# Side-chain swaps in a minibinder against a bacterial polyketide cyclase

Target, a bacterial polyketide cyclase: MQMTKIINAPQERVWEILTDTRLWPLWGPSISAVDSPRRYLVTGLQGRVKTAVGLWLPFEITRFEAPDYWHWRVAGIPATGHRVTRRAAGGCELSFEFPLWAGPYALVCRRAAENIARLALEI

Starting binder: SEEERLKAEMRRLADELRDADGPEEEYAIFRKLYEVVMKLAGRPPSEAGLKAYLFFFLNILPN

Predicted complex (target, then binder):
Amino acid sequence: MQMTKIINAPQERVWEILTDTRLWPLWGPSISAVDSPRRYLVTGLQGRVKTAVGLWLPFEITRFEAPDYWHWRVAGIPATGHRVTRRAAGGCELSFEFPLWAGPYALVCRRAAENIARLALEI
Amino acid sequence: SEEERLKAEMRRLADELRDADGPEEEYAIFRKLYEVVMKLAGRPPSEAGLKAYLFFFLNILPN
């Protein structure tokens, strides 16, 4: 299943917002804090995220394919894929990818994509 | 097969969710999706199970 949003901002800007762990609480509705040994993502990076309800969950970056894709696992559960691609017409396309059985996730991903678009346009 | 039909129904519900307008339509789709997921797991659906399913994806698992 995919949640896709067209963003009228450079692909590189959206990629930076996605991959800078300091910015995650600003766009991730279920992320209130991040504890990561590295600011920027790399394959195999492990850290913790604090949920909206105050629980800390461990995460691992399971795939990191700069400049356009990454995937992670949270508390051992495959979570989301993140894809951002340049559009020929200008701007970029942001997609969250997740399992069909995780349908309600689409709402959280839609909110996240809206927040990312807002952040990308504020600069 | 039954599994293939249920997976096809999940894809159909995912497409409907893309076009859903507002919380009532979204909830109706999530209930149907939860029921399909329970059938695939061989488990009976319940109101408590639906609440847990929604709470987990909407509030717990980060994206």

All structures and outcomes here were predicted by computation, and none was tested experimentally.

## Candidate 1: p.Asn63Gln

The swap p.Asn63Gln, at the tip of the binder's C-terminal loop, ranked far better than the start and became the running best. Both residues made backbone hydrogen bonds to target Thr80 and His82. The longer glutamine lost a hydrogen bond to target Val108 and contact with Tyr105, but bonded to Ser30 and reached Pro29 and Ala112. The gain may have come from removing asparagine rather than from these additions.

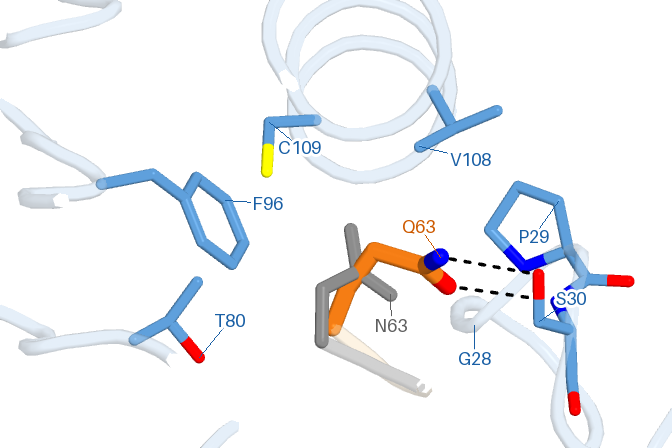
Swap p.Asn63Gln, old side chain gray and new orange, with target residues including Pro29, Ser30 and Thr80 in blue. Here and below, any dashes link polar atoms that lie close in one sampled model; the description keeps to bonds found in a majority of the models.

## Candidate 2: p.Phe30Ile

In helix 2, p.Phe30Ile ranked worse than the running best. Isoleucine still met target Pro104 and Leu107 but no longer reached Gly103, and binder Phe56 left target Ile77. A short, branched side chain probably covered this patch less well.

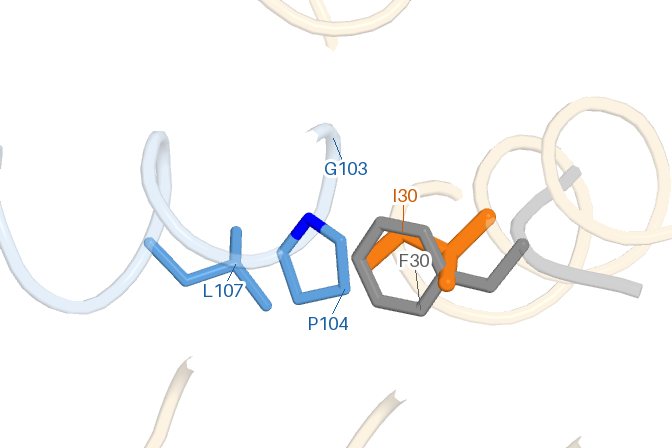
Swap p.Phe30Ile beside target Gly103, Pro104 and Leu107.

## Candidate 3: p.Gln63Ala

The ranking hardly moved with p.Gln63Ala, so glutamine stayed. Alanine gave up the hydrogen bonds to target Ser30, touched Phe96 and Cys109, and kept the backbone bonds to Thr80 and His82. Glutamine's amide therefore seemed dispensable.

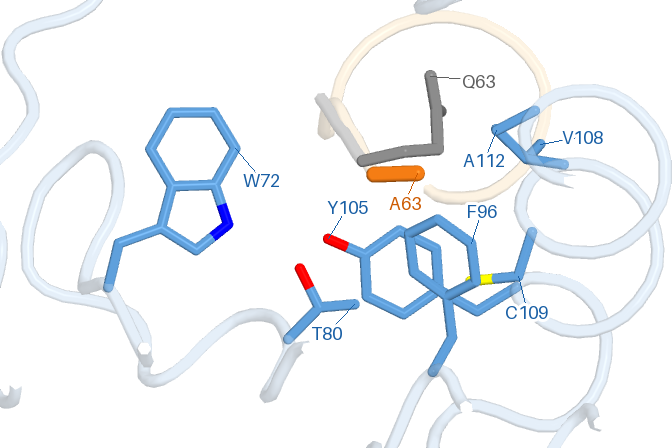
Swap p.Gln63Ala near target Thr80, Phe96 and Cys109.

## Candidate 4: p.Leu17Met

A worse ranking followed p.Leu17Met in helix 1. Leucine had only grazed target Gly103 and Ala106, whereas methionine rested against target Met1 and Leu107. The added contact did not explain the decline.

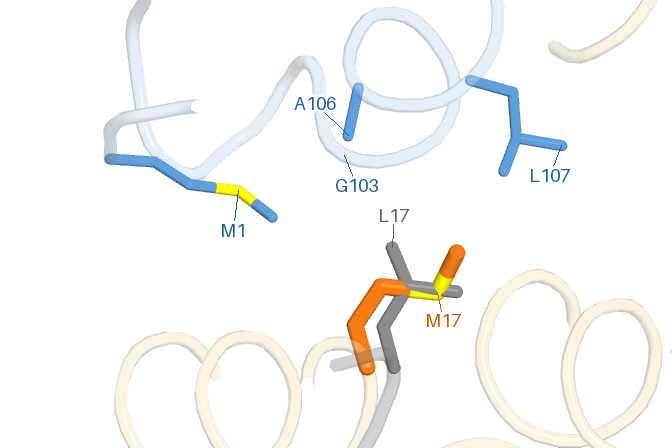
Swap p.Leu17Met with target Met1, Gly103, Ala106 and Leu107.

## Candidate 5: p.Arg18Leu

With p.Arg18Leu in helix 1, the design ranked better, and the swap was carried forward. Arginine had found no stable partner on the target. Leucine lay against target Ala106 and Arg110 and made a backbone hydrogen bond to the latter, while binder Leu17 settled onto target Pro104 and Leu107. Replacing a positive charge near Arg110 with a nonpolar group plausibly helped the helices meet.

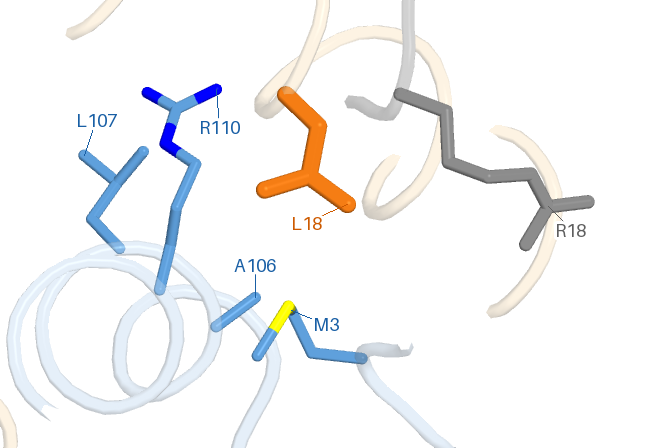
Swap p.Arg18Leu facing target Met3, Ala106, Leu107 and Arg110.

## Candidate 6: p.Leu17Lys/p.Leu54Ile

The pair p.Leu17Lys/p.Leu54Ile, in helices 1 and 3, ranked far worse. Lysine kept target Leu107 but lost Pro104, which the new isoleucine only brushed. Binder Leu18 also lost target Ala106 and its hydrogen bond to Arg110. A charge on a nonpolar patch or looser packing around Pro104 could have been responsible, but neither swap was tried alone.

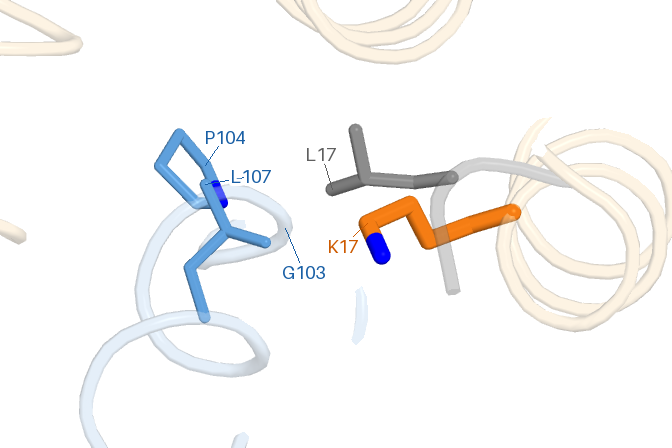
Swap p.Leu17Lys beside target Gly103, Pro104 and Leu107.

## Candidate 7: p.Phe57Asn

In helix 3, p.Phe57Asn ranked better and joined the running best. Phenylalanine had leaned on target Trp101, Ala102 and Tyr105. Asparagine sat against Pro104 and Tyr105 and hydrogen-bonded to the Tyr105 backbone, while binder Phe56 and Leu61 took up contact with target Trp101. A small amide may have suited this spot by satisfying a backbone group and leaving its neighbours room.

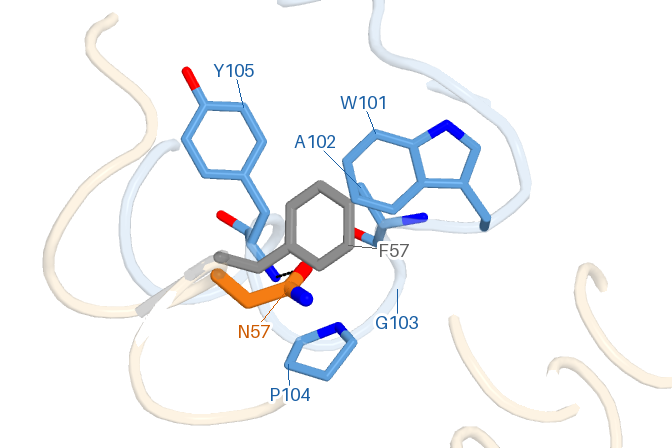
Swap p.Phe57Asn along target Trp101 to Tyr105.

## Candidate 8: p.Phe30Met

The helix 2 swap p.Phe30Met ranked about level with the running best and was not kept. Methionine held target Pro104 but let go of Leu107. Its long, flexible chain perhaps replaced the ring more easily than isoleucine had.

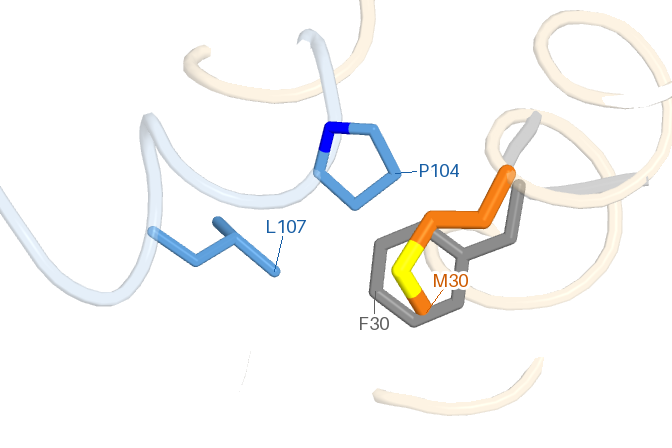
Swap p.Phe30Met near target Pro104 and Leu107.

## Candidate 9: p.Leu18His

Introducing p.Leu18His made the design rank far worse. The backbone hydrogen bond to target Arg110 survived, but leucine's packing against Met3, Ala106 and Arg110 disappeared, and binder Leu17 came off target Pro104. This suggested that position 18 depended on aliphatic contact that a polar ring could not supply.

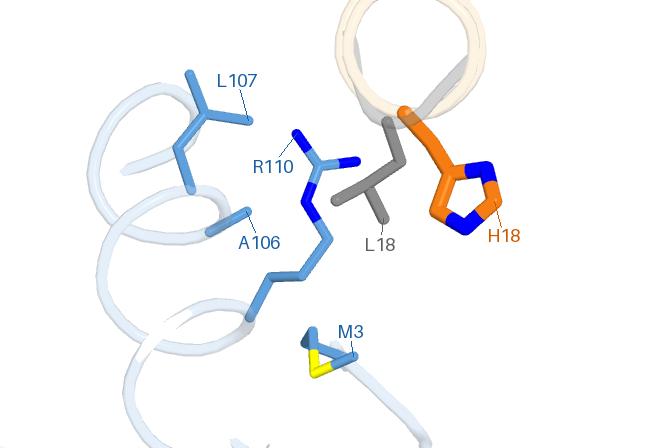
Swap p.Leu18His with target Met3, Ala106, Leu107 and Arg110.

## Candidate 10: p.Asn59Lys

Little changed in the ranking with p.Asn59Lys in helix 3, and asparagine stayed. Both residues merely skimmed target Ser30, Thr51 and Ala52, with lysine also brushing Val53. The position was apparently too peripheral for the charge to matter.

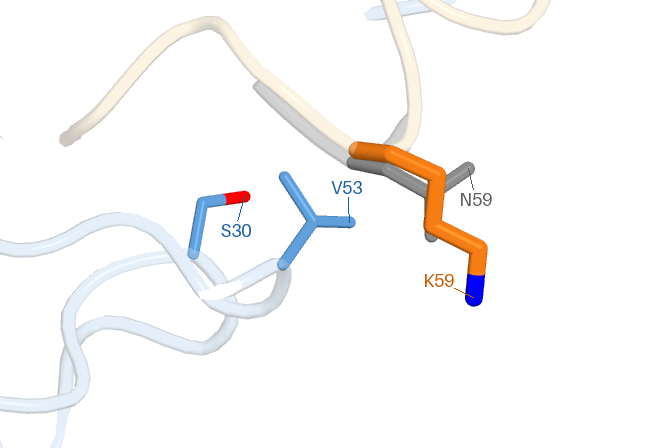
Swap p.Asn59Lys near target Ser30 and Val53.

## Candidate 11: p.Phe55Leu

Also in helix 3, p.Phe55Leu ranked about the same and was set aside. Phenylalanine had rested on target Val53, which the smaller leucine scarcely reached. That contact seemed to contribute little.

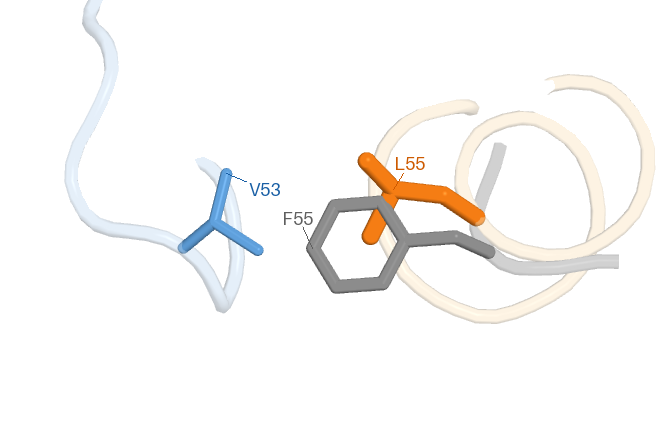
Swap p.Phe55Leu beside target Val53.

## Candidate 12: p.Leu17Val

The candidate with p.Leu17Val roughly tied the running best, which stood. Valine retained target Leu107 and lost Pro104. Lysine had shown the same pattern, so this one lost contact probably did not account for that double swap's fall.

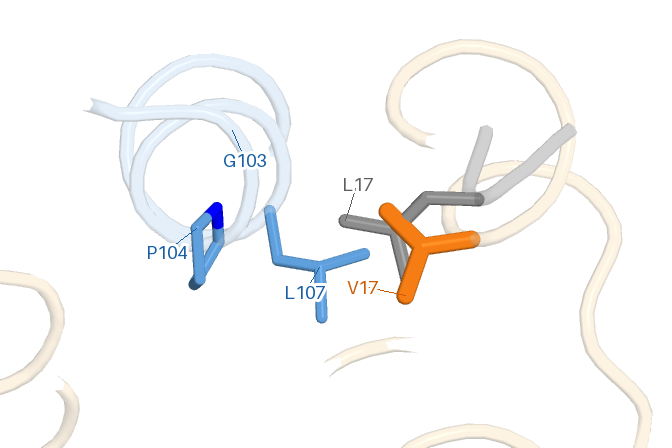
Swap p.Leu17Val facing target Gly103, Pro104 and Leu107.

## Candidate 13: p.Phe55Glu

No real change in rank came from p.Phe55Glu, and phenylalanine remained. Glutamate made only glancing contact with target Val53, and binder Leu61 lost its contacts with target Ser30 and Trp101. Tolerance of both leucine and an acid pointed to an undemanding edge position.

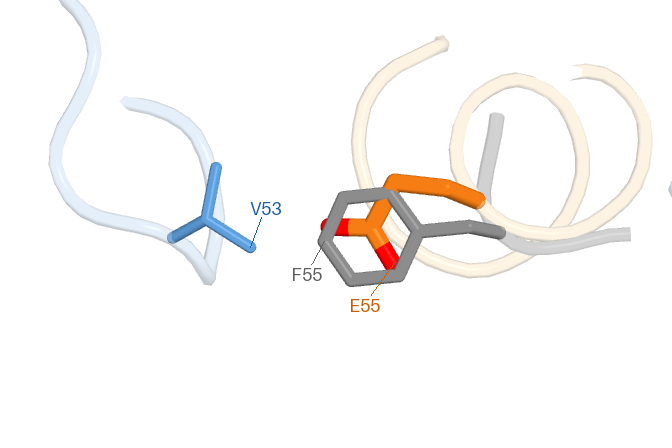
Swap p.Phe55Glu next to target Val53.

## Candidate 14: p.Gln63Leu

At the C-terminus, p.Gln63Leu ranked worse. Leucine added contacts with target Trp27, Phe96 and Cys109 and kept the backbone bonds to Thr80 and His82. However, binder Asn57 lost its packing against target Tyr105, and binder Pro62 left target Ile31. Since alanine had managed without an amide, branched bulk disturbing nearby contacts was a likelier cause than lost polarity.

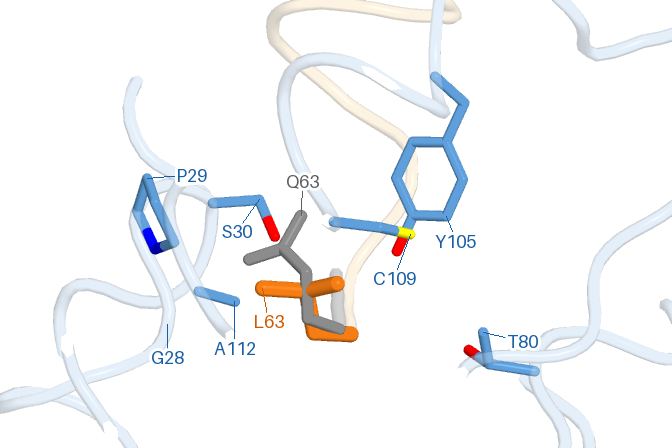
Swap p.Gln63Leu among target Ser30, Thr80, Tyr105 and Cys109.

## Candidate 15: p.Tyr53Thr

The design carrying p.Tyr53Thr in helix 3 ranked far worse. Tyrosine had lain against target Pro104 while hydrogen-bonding to the backbone of Trp101. The threonine variant could not be placed reliably on the target, so its contacts were unknown. Threonine also has a hydroxyl, but presumably lacked the reach and flat surface to do both jobs.

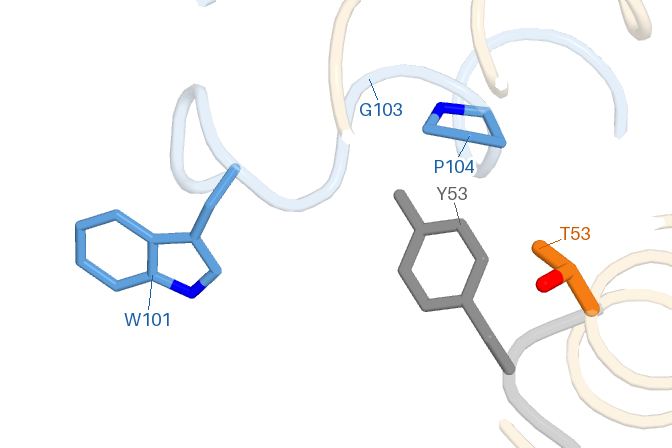
Swap p.Tyr53Thr with target Trp101, Gly103 and Pro104.

## Candidate 16: p.Ala14Thr/p.Leu33Gln

Together, p.Ala14Thr/p.Leu33Gln ranked better and became the running best. In helix 1, threonine kept alanine's contact with target Met1 and added Phe98, while binder Met10 and Arg11 also reached Met1. In helix 2, glutamine covered target Gly103 and Pro104 as leucine had. The new contacts clustered on helix 1, but neither swap could be credited separately.

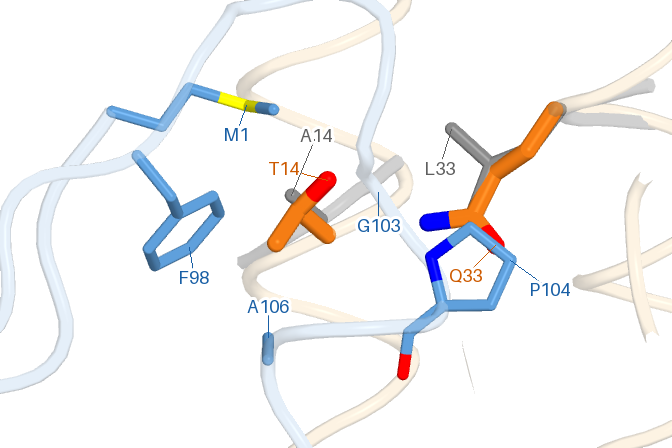
Swaps p.Ala14Thr/p.Leu33Gln with target Met1, Phe98, Gly103 and Pro104.

## Candidate 17: p.Gln63Ala

On this newer background, p.Gln63Ala again ranked about level, and glutamine was retained. Alanine shed glutamine's packing and its hydrogen bonds to target Ser30, yet preserved backbone bonds to Thr80, His82 and Tyr105. The main chain appeared to do most of the work here.

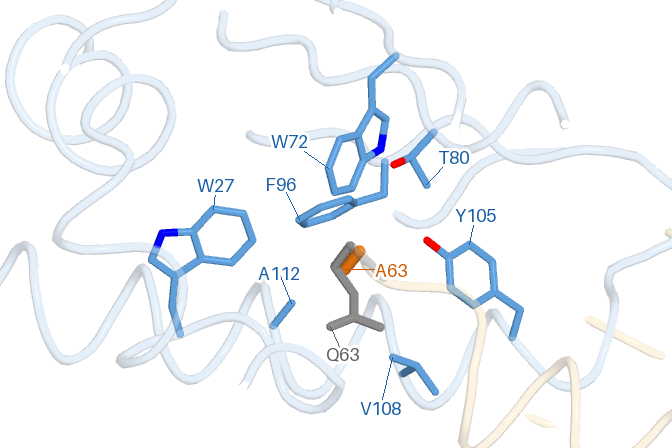
Swap p.Gln63Ala near target Thr80, Tyr105, Val108 and Ala112.

## Candidate 18: p.Lys7Leu/p.Gln33Met

The combination p.Lys7Leu/p.Gln33Met, in helices 1 and 2, ranked worse. Both positions became more hydrophobic but kept their target partners, Leu100 for position 7 and Gly103 and Pro104 for position 33. Binder Met10 traded target Leu100 for Trp101, binder Arg11 lost Leu100, and binder Asn57 lost target Ala102. These shifts may have mattered, though each swap's share was unresolved.

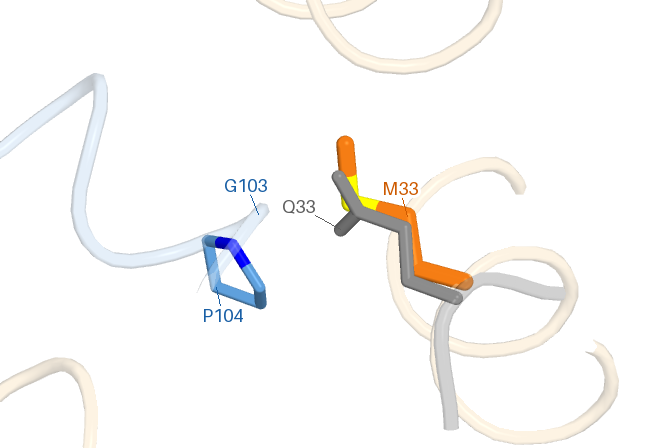
Swap p.Gln33Met beside target Gly103 and Pro104.

## The design with p.Ala14Thr/p.Arg18Leu/p.Leu33Gln/p.Phe57Asn/p.Asn63Gln

Candidate 16 was the best overall. It ranked far better than the start, and its interface was predicted with confidence.

Its sequence: SEEERLKAEMRRLTDELLDADGPEEEYAIFRKQYEVVMKLAGRPPSEAGLKAYLFFNLNILPQ

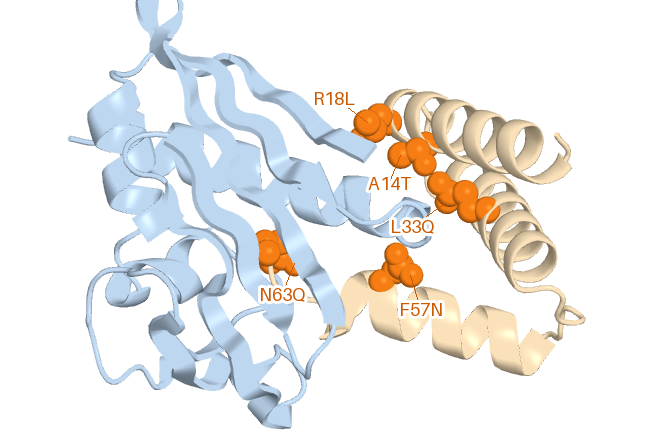
The whole complex, target pale blue and binder pale orange, with side chains that differ from the start as orange spheres.

## What this target wanted from a binder

The predictions favored a binder that surrounded the target stretch from Leu100 to Arg110, especially Pro104, with nonpolar contact and a few hydrogen bonds to its backbone. On the binder, that meant tyrosine at 53, a small amide at 57 and leucine at 18. Leucine or valine suited 17, phenylalanine or methionine suited 30, and Thr14 and Gln33 were favored as a pair. In the tail, binder Pro62 sat among target Ile31, Val49, Trp72 and Val74, while glutamine or alanine served at 63, whose backbone bonded to target Thr80 and His82. Binder positions 55 and 59 tolerated charge.

The predictions disfavored threonine at 53, histidine or arginine at 18, phenylalanine at 57, isoleucine at 30, methionine at 17, and asparagine or leucine at 63, along with the pairs Lys17 with Ile54 and Leu7 with Met33. Extra hydrophobic contact was no general remedy: it appeared to help at 18, but not where it unsettled neighbouring contacts.